# Design review: a minibinder against Cmr5

The target is the type III-B CRISPR module protein Cmr5 from Betaproteobacteria, a small subunit of an RNA-guided defence complex; the sequence used may be one domain of it. The binder is a 91-residue minibinder.

Target sequence: MQTLQQERAKHALKEVKALKDEKKEDGNKLTARASELPFMIHVNGLGQAAAFFKSKGDKDGYGRIYGLLSGWLTQPGRPFAGKADLMEAITQSDLNIYRMAQTEAMQYMDWVKKFANAYLKSEK

Starting binder sequence: DSAIERLARRMKEDIVESFREDGLEVTEEDEEVLMRLLEIYLRKAREENADSGDGDDDDDDEDGLSIDDRMDVLSAVFDLMYERFEERQAQ

The predicted pose of the binder on its target:
């Protein structure tokens, strides 16, 4: 049995390493997106930040970083368990679940941005 | 002296704090560059709104910029700052 922080870090590390191994996206773009998403959630809320990332599509790292967050929050035992996608979950959830998801997103994305800085920006 | 300068300064302070929490070295020169980039991009976004005649959706921000406009500026500035950090590391 692991702590929730260990689970967040384990999932984030796995996903960031997958992004690195794919080598399809610019590592600096991915790192910038990973750092700005939690910042935007803090300033504008989960709904506005997620919608902004979704609106950008699969360019410049927006789609991939959105996918990491969506994938984490919709896992069994997470605030949006059982939902197909982050935006559907956000628009359908009540306030209590939404607030839990926002806090969880901040905690998870903190690991994603740390690992992105460690693994994604070093090579050109 | 303008609403843009006030917004840029507030955004700069928040962004610098975020970079430092991530363990990035943020020098005084980095802060100057960030402030200049914010002012340029925020003014550009306001000018595009004025040309389109689109503004006035929600909050009455005195700067004339929507939440989406500010997020667009943020993304552009983050791209440039991370590029700058990478270039320094390569030296």
């Amino acid at each position: 049995m692991q702590t929730l922080q260990q689970e967040r870090a384990k999932h984030a590390l796995k996903e960031v390493k997958a992004l690195k191994d794919e080598k399809k996206e610019d590592g600096n773009k991915l790192t910038a997106r990973a750092s700005e998403l939690p910042f935007m959630i803090h300033v504008n809320g989960l709904g506005q930040a997620a919608a902004f990332f979704k609106s950008k599509g699969d360019k410049d790292g927006y789609g991939r970083i959105y996918g990491l967050l969506s994938g984490w929050l919709t896992q069994p035992g997470r605030p949006f368990a059982g939902k197909a996608d982050l935006m559907e979950a956000i628009t359908q959830s009540d306030l209590n679940i939404y607030r839990m998801a926002q806090t969880e997103a901040m905690q998870y994305m903190d690991w994603v941005k740390k690992f992105a800085n460690a693994y994604l920006k070093s090579e050109k | 002296d303008s609403a843009i300068e006030r917004l840029a300064r507030r955004m700069k302070e928040d962004i610098v704090e975020s970079f430092r929490e991530d363990g990035l070295e943020v020098t005084e020169e980095d802060e100057e560059v960030l402030m200049r980039l914010l002012e340029i991009y925020l003014r550009k976004a306001r000018e595009e709104n004025a040309d389109s005649g689109d503004g006035d959706d929600d909050d009455d921000d005195e700067d004339g910029l929507s939440i989406d406009d500010r997020m667009d500026v943020l993304s552009a500035v983050f791209d440039l700052m991370y590029e700058r950090f990478e270039e320094r590391q390569a030296q």

The site lies mostly on target helices. Its greasy part is Ala32, Phe39, Met40, Val43 and Phe52. Around it sit polar Ser35, Asn44, Gln48 and Tyr62, acidic Glu36, and basic Arg33, Lys56 and Lys113, with Lys121 on a loop. The binder meets this surface with its first and third helices. Structures and outcomes alike were computed from modelled interfaces; nothing was tested at the bench.

Each round was compared with the template, meaning the best design up to that point.

## Round 1: p.Glu86Gln

Entry for the p.Glu86Gln variant of this binder. Predicted verdict: equivalent binder, so the template stayed as it was. Binder Glu86, on helix 3, hydrogen-bonded to target Asn28 and rested against it. Gln86 did both as well. Asn28 is uncharged, which may be why losing the binder's negative charge cost nothing visible.

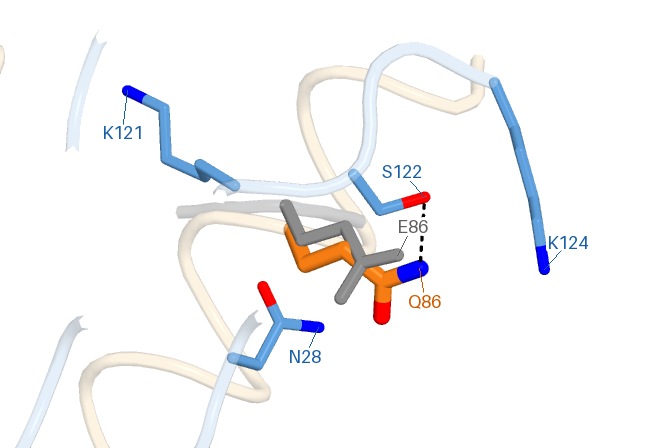
Close-up of p.Glu86Gln, old side chain gray and new one orange, with target residues Asn28, Lys121, Ser122 and Lys124 in blue. Only one of the repeated predictions is pictured each time, with dashes for its possible hydrogen bonds; some don't hold up in repeat predictions, and the text doesn't count them.

## Round 2: p.Phe78Asn

The p.Phe78Asn form was predicted to grip the target less tightly than the template, and it was dropped. Phe78, on helix 3, lay against target Ser35 and Glu36. Asn78 kept touching Glu36, and gained hydrogen bonds to it and to the backbone of Ala32, but lost Ser35. Binder Asp79 also came close to Glu36, acid near acid. The likely reason is that the small polar side chain could not replace the contact surface of the aromatic ring.

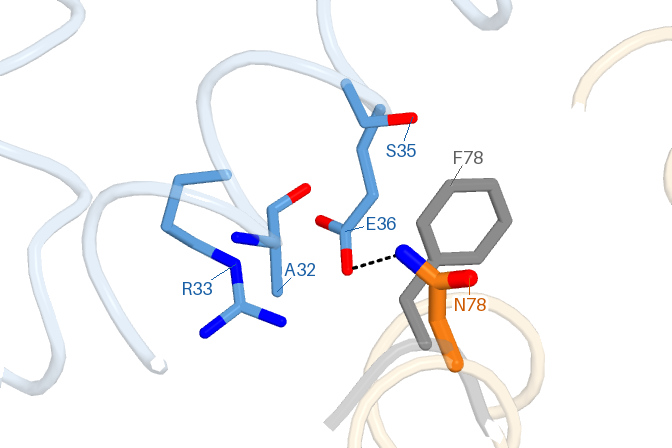
Close-up of p.Phe78Asn with target residues Ala32, Arg33, Ser35 and Glu36.

## Round 3: p.Ile15Thr

Carrying p.Ile15Thr, the binder was predicted to form a weaker interaction than the template's, and the substitution was not kept. Ile15, on helix 1, pressed against target Phe39; Thr15 only grazed it. Binder Asp22 picked up a hydrogen bond to Ser35 and moved out of range of the like-charged Asp110, yet the result was still worse. Threonine is smaller and more polar than isoleucine, so it probably offered the Phe39 ring too little greasy surface.

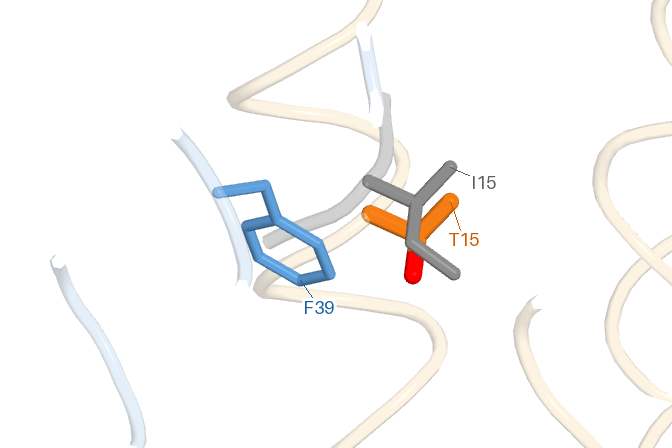
Close-up of p.Ile15Thr beside target residue Phe39.

## Round 4: p.Asp22Asn/p.Ile67Val/p.Phe78Asp

Entry for the p.Asp22Asn/p.Ile67Val/p.Phe78Asp variant. Predicted verdict: impaired binder, and the template was retained. On helix 1, Asp22 had a salt bridge to target Lys113; Asn22 instead hydrogen-bonded to Ser35 and Asn117, while neighbouring binder Glu21 took over the bridge to Lys113. On helix 3, Val67 kept Asn44 and added Gln48. Asp78 lost Ser35 and set a negative charge beside Glu36, a plausible source of repulsion. Ile15 also came away from Phe39. The three substitutions arrived together, so the loss cannot be divided among them.

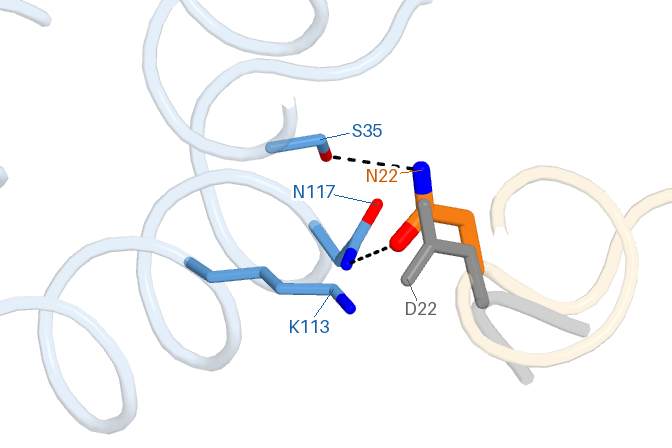
Close-up of p.Asp22Asn, the old binder laid onto the new pose, with target residues Ser35, Lys113 and Asn117.

## Round 5: p.Asp14Ser/p.Leu24Trp/p.Leu74Met

The p.Asp14Ser/p.Leu24Trp/p.Leu74Met form was predicted to grip less tightly than the template, which remained in place. All three sites kept their partners: Ser14 on helix 1 touched target Phe39, Trp24 in the loop still only skimmed Asn117 and Lys121, and Met74 on helix 3 covered Phe39 and Met40. Elsewhere, the backbone of binder Ser75 lost its hydrogen bond to Arg33, and Asp79 lost contact with Lys29. These shifts do not clearly explain the result, and no single substitution can be blamed.

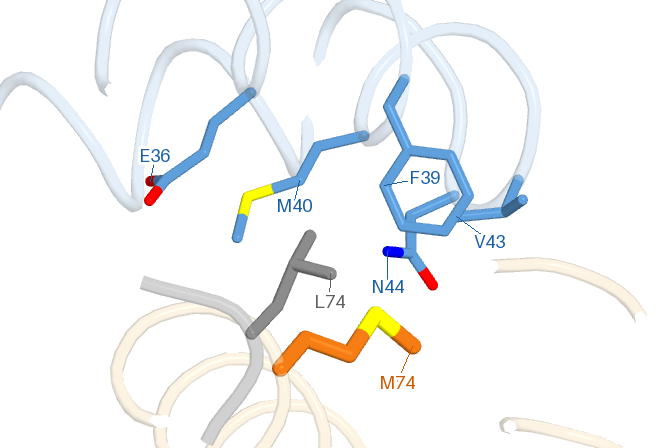
Close-up of p.Leu74Met with target residues Glu36, Phe39, Met40, Val43 and Asn44.

## Round 6: p.Leu74Gln

Carrying p.Leu74Gln, the binder was predicted to form a stronger interaction than the template's, and it became the new template. Leu74 had covered target Phe39 and Met40. Gln74 kept Phe39, gave up Met40 and gained a hydrogen bond to Asn44. Nearby, binder Met71 also reached Asn44, Ile67 reached Gln48 and Asp14 reached Val43. The same Ser75 and Asp79 contacts disappeared as in the previous round, so those losses need not be harmful. Glutamine probably suits this spot because it can touch the ring and also satisfy a polar neighbour.

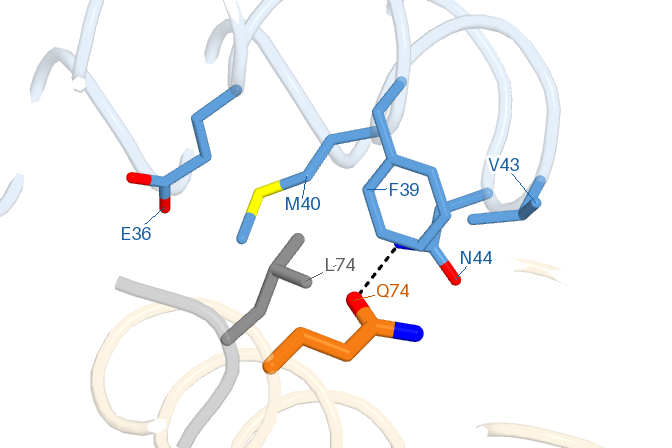
Close-up of p.Leu74Gln with target residues Glu36, Phe39, Met40, Val43 and Asn44.

## Round 7: p.Met71Ile/p.Phe78Lys/p.Glu86Arg

Entry for the p.Met71Ile/p.Phe78Lys/p.Glu86Arg variant. Predicted verdict: severely impaired binder, and the template was kept. All three positions are on helix 3. In the template, Met71 touched target Met40, Asn44, Gln48 and Phe52; Phe78 touched Ser35, Glu36 and Phe39; Glu86 touched Asn28. The variant gave no placement reliable enough to read its contacts. Swapping a greasy ring for a charged lysine at 78 may have hurt, but the fault cannot be assigned to one substitution.

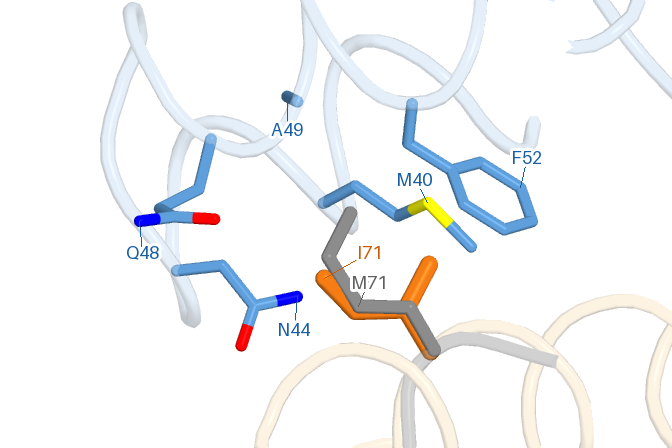
Close-up of p.Met71Ile, the variant laid onto the earlier design's pose, with target residues Met40, Asn44, Gln48, Ala49 and Phe52.

## Round 8: p.Tyr82Leu

The p.Tyr82Leu form was predicted to grip the target more tightly than the template, and replaced it. Tyr82, on helix 3, had touched and hydrogen-bonded to target Ser35. Leu82 gave that up and settled against Ala32. Binder Gln74 regained Met40 and Glu86 moved from Asn28 to Lys121, while Asp79 lost a salt bridge to Lys29 and Asp14 left Phe39. A non-polar side chain against alanine is a reasonable match, though with so many contacts shifting the cause stays uncertain.

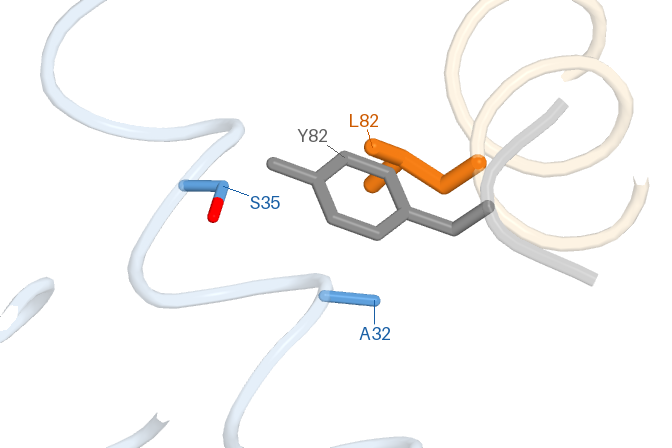
Close-up of p.Tyr82Leu with target residues Ala32 and Ser35.

## Round 9: p.Asp14Gln/p.Ser18His/p.Asp72Glu

Carrying p.Asp14Gln/p.Ser18His/p.Asp72Glu, the binder was predicted to form a stronger interaction than the template's, and all three substitutions went forward. On helix 1, Gln14 kept Asp14's contact with target Val43. His18 stayed against Phe39, as Ser18 had been, and added hydrogen bonds to the side chain and backbone of Ser35. On helix 3, Glu72 held the salt bridge to Lys56 and also touched Phe52. Binder Asp22 gained a hydrogen bond to Ser35. The new polar links probably helped, but the gain belongs to the set.

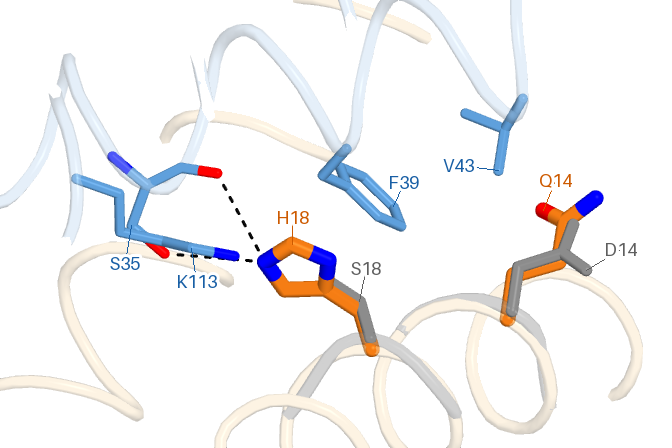
Close-up of p.Ser18His and p.Asp14Gln with target residues Ser35, Phe39, Val43 and Lys113.

## Round 10: p.Ile15Leu

Entry for the p.Ile15Leu variant. Predicted verdict: improved binder, and it became the template. Ile15 and Leu15 both rested against target Phe39, and no other contact changed. The contacts therefore do not explain the gain; leucine's different shape may simply fit the ring better. Both side chains are greasy, unlike the threonine that did worse here.

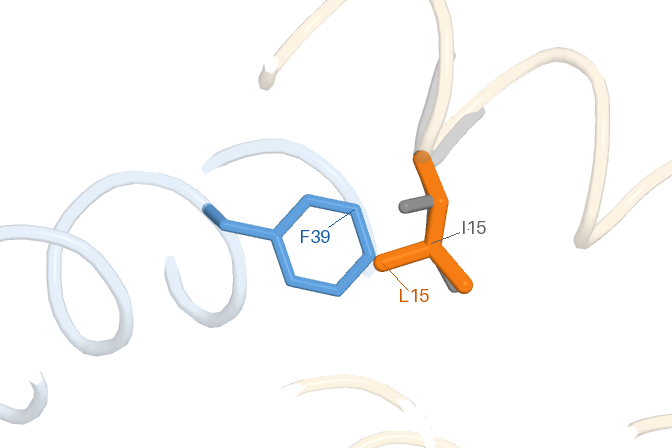
Close-up of p.Ile15Leu beside target residue Phe39.

## Round 11: p.His18Phe/p.Gln74Leu/p.Leu82His

The p.His18Phe/p.Gln74Leu/p.Leu82His form was predicted to grip less tightly than the template, which was left unchanged. Phe18 touched target Pro38 and Phe39 but lost both of His18's hydrogen bonds to Ser35. Leu74 kept Phe39 and Met40 but lost the hydrogen bond to Asn44. His82 stayed against Ala32. Binder Asp22 also let go of Ser35, while Gln89 gained a hydrogen bond to Lys121. Greasy side chains cannot make the lost hydrogen bonds, a likely part of the cost, though the three changes were not separated.

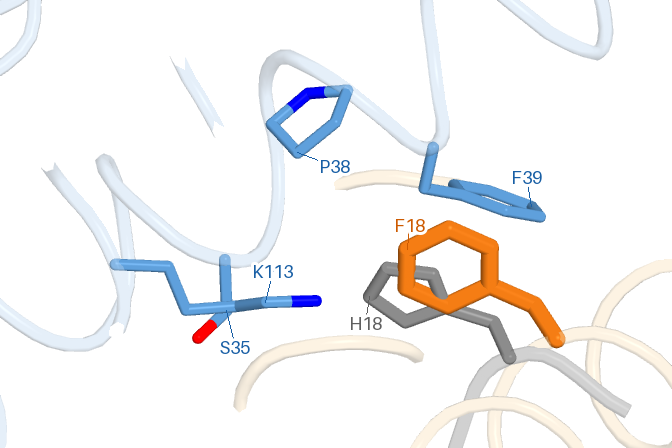
Close-up of p.His18Phe with target residues Ser35, Pro38, Phe39 and Lys113.

## Round 12: p.Glu29Lys/p.Asp79Ser/p.Leu82His

Carrying p.Glu29Lys/p.Asp79Ser/p.Leu82His, the binder was predicted to form an interaction matching the template's, so nothing was carried forward. Residue 29, on helix 2, had no lasting contact in either form. On helix 3, Asp79 had a salt bridge to target Arg33 but sat near like-charged Glu36; Ser79 kept only a hydrogen bond to Arg33. His82 touched Thr31 as well as Ala32. Losing an attraction and a repulsion together may have evened out.

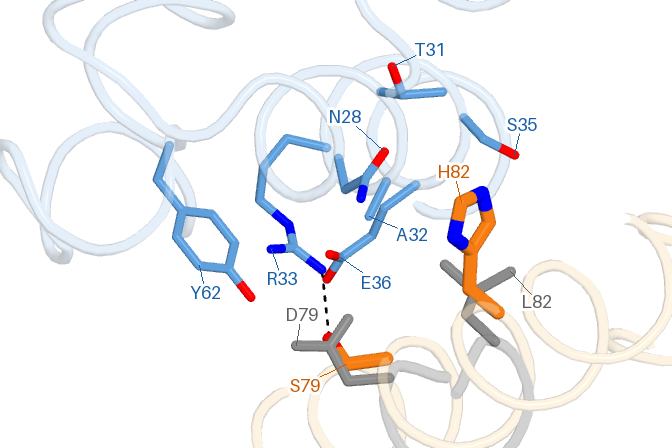
Close-up of p.Asp79Ser and p.Leu82His with target residues Asn28, Thr31, Ala32, Arg33, Ser35, Glu36 and Tyr62.

## Round 13: p.Asp79Ser

Entry for the p.Asp79Ser variant. Predicted verdict: equivalent binder, and the template stood. Alone, Ser79 made the same trade: the salt bridge to target Arg33 became a hydrogen bond, and the negative charge near Glu36 was gone. The balance suggested in the previous round fits here too. The salt bridge from binder Glu86 to Lys121 also disappeared, without visible cost.

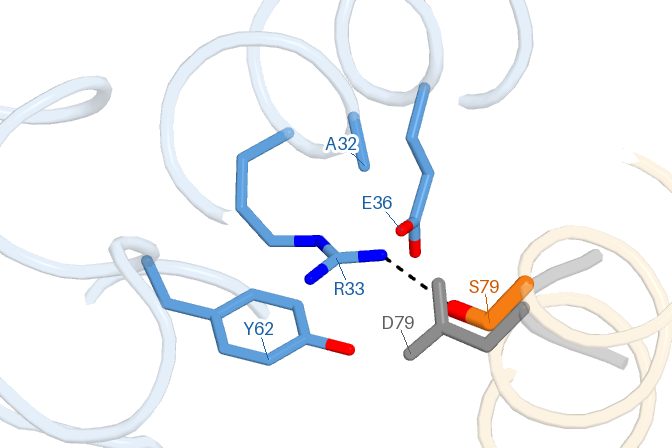
Close-up of p.Asp79Ser with target residues Ala32, Arg33, Glu36 and Tyr62.

## Round 14: p.Arg70Met

The p.Arg70Met form was predicted to grip the target just as tightly as the template, and was not adopted. Residue 70 is on helix 3 but had no steady target contact as arginine or as methionine, which probably explains the neutral result. The Glu86 to Lys121 bridge was lost again.

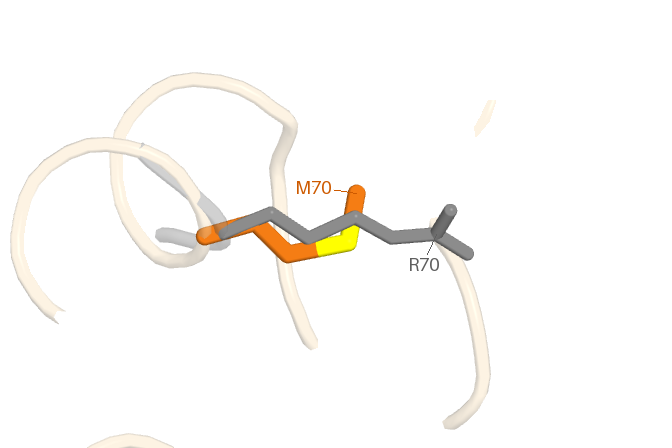
Close-up of p.Arg70Met, where no target residue is close enough to be drawn.

## Round 15: p.Asp61Ala

Carrying p.Asp61Ala, the binder was predicted to form an interaction equal to the template's, and the template was kept. Residue 61 is in a loop, without steady target contact before or after, so little change would be expected. Once more the Glu86 bridge to Lys121 vanished harmlessly.

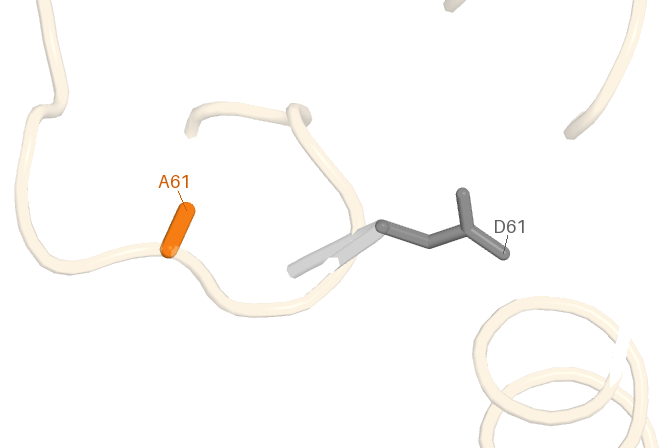
Close-up of p.Asp61Ala, the old binder laid onto the new pose, where no target residue is close enough to be drawn.

## Round 16: p.Gln14Asn/p.Ile67Leu/p.Leu82Tyr

Entry for the p.Gln14Asn/p.Ile67Leu/p.Leu82Tyr variant. Predicted verdict: equivalent binder, and the template was not replaced. Asn14 still touched target Val43, and Leu67 still touched Gln48. Tyr82 covered Ala32 and Ser35, where Leu82 had only Ala32. Binder Met71 lost Met40 and Gln74 lost Phe39. Each new side chain kept its predecessor's partner, which may be why the overall change was small.

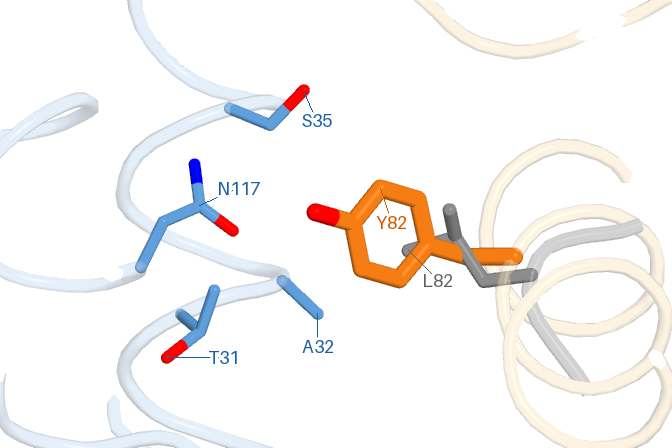
Close-up of p.Leu82Tyr with target residues Thr31, Ala32, Ser35 and Asn117.

## The final design

The best design was the one from round 10. It differs from the start by p.Asp14Gln/p.Ile15Leu/p.Ser18His/p.Asp72Glu/p.Leu74Gln/p.Tyr82Leu, and is predicted to bind far better than the start.

Final binder sequence: DSAIERLARRMKEQLVEHFREDGLEVTEEDEEVLMRLLEIYLRKAREENADSGDGDDDDDDEDGLSIDDRMEVQSAVFDLMLERFEERQAQ

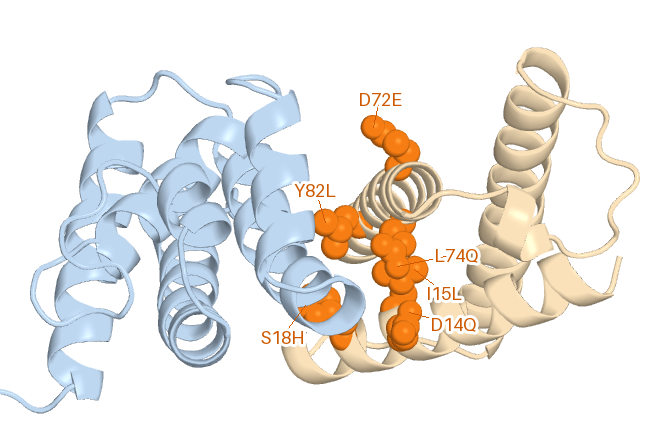
The whole final complex, target pale blue and binder pale orange, with the side chains that differ from the start as orange spheres.

## What this target wants from a binder

The predictions favor a greasy side chain at binder position 15 against target Phe39, with leucine ahead of isoleucine and threonine behind both. They favor phenylalanine at 78: asparagine alone was worse, and aspartate and lysine appeared only in losing sets. Methionine at 71 spans Met40, Asn44, Gln48 and Phe52 and is best kept, although its one replacement was tested in company.

Position 74 wants a side chain that can touch Phe39 and also hydrogen-bond to Asn44; glutamine beat leucine directly. Histidine at 18, reaching Ser35, looks useful, but it was only ever judged within sets. Acids at 22 and 72 suit Lys113 and Lys56, again without a clean single test.

Other positions are forgiving. Serine matched aspartate at 79. Leucine beat tyrosine at 82 in one background, yet tyrosine returned later within a neutral set. Positions 61 and 70, away from the target, offered no gain. What to avoid is trimming the greasy contacts around Phe39 or, more tentatively, placing new negative charge beside Glu36.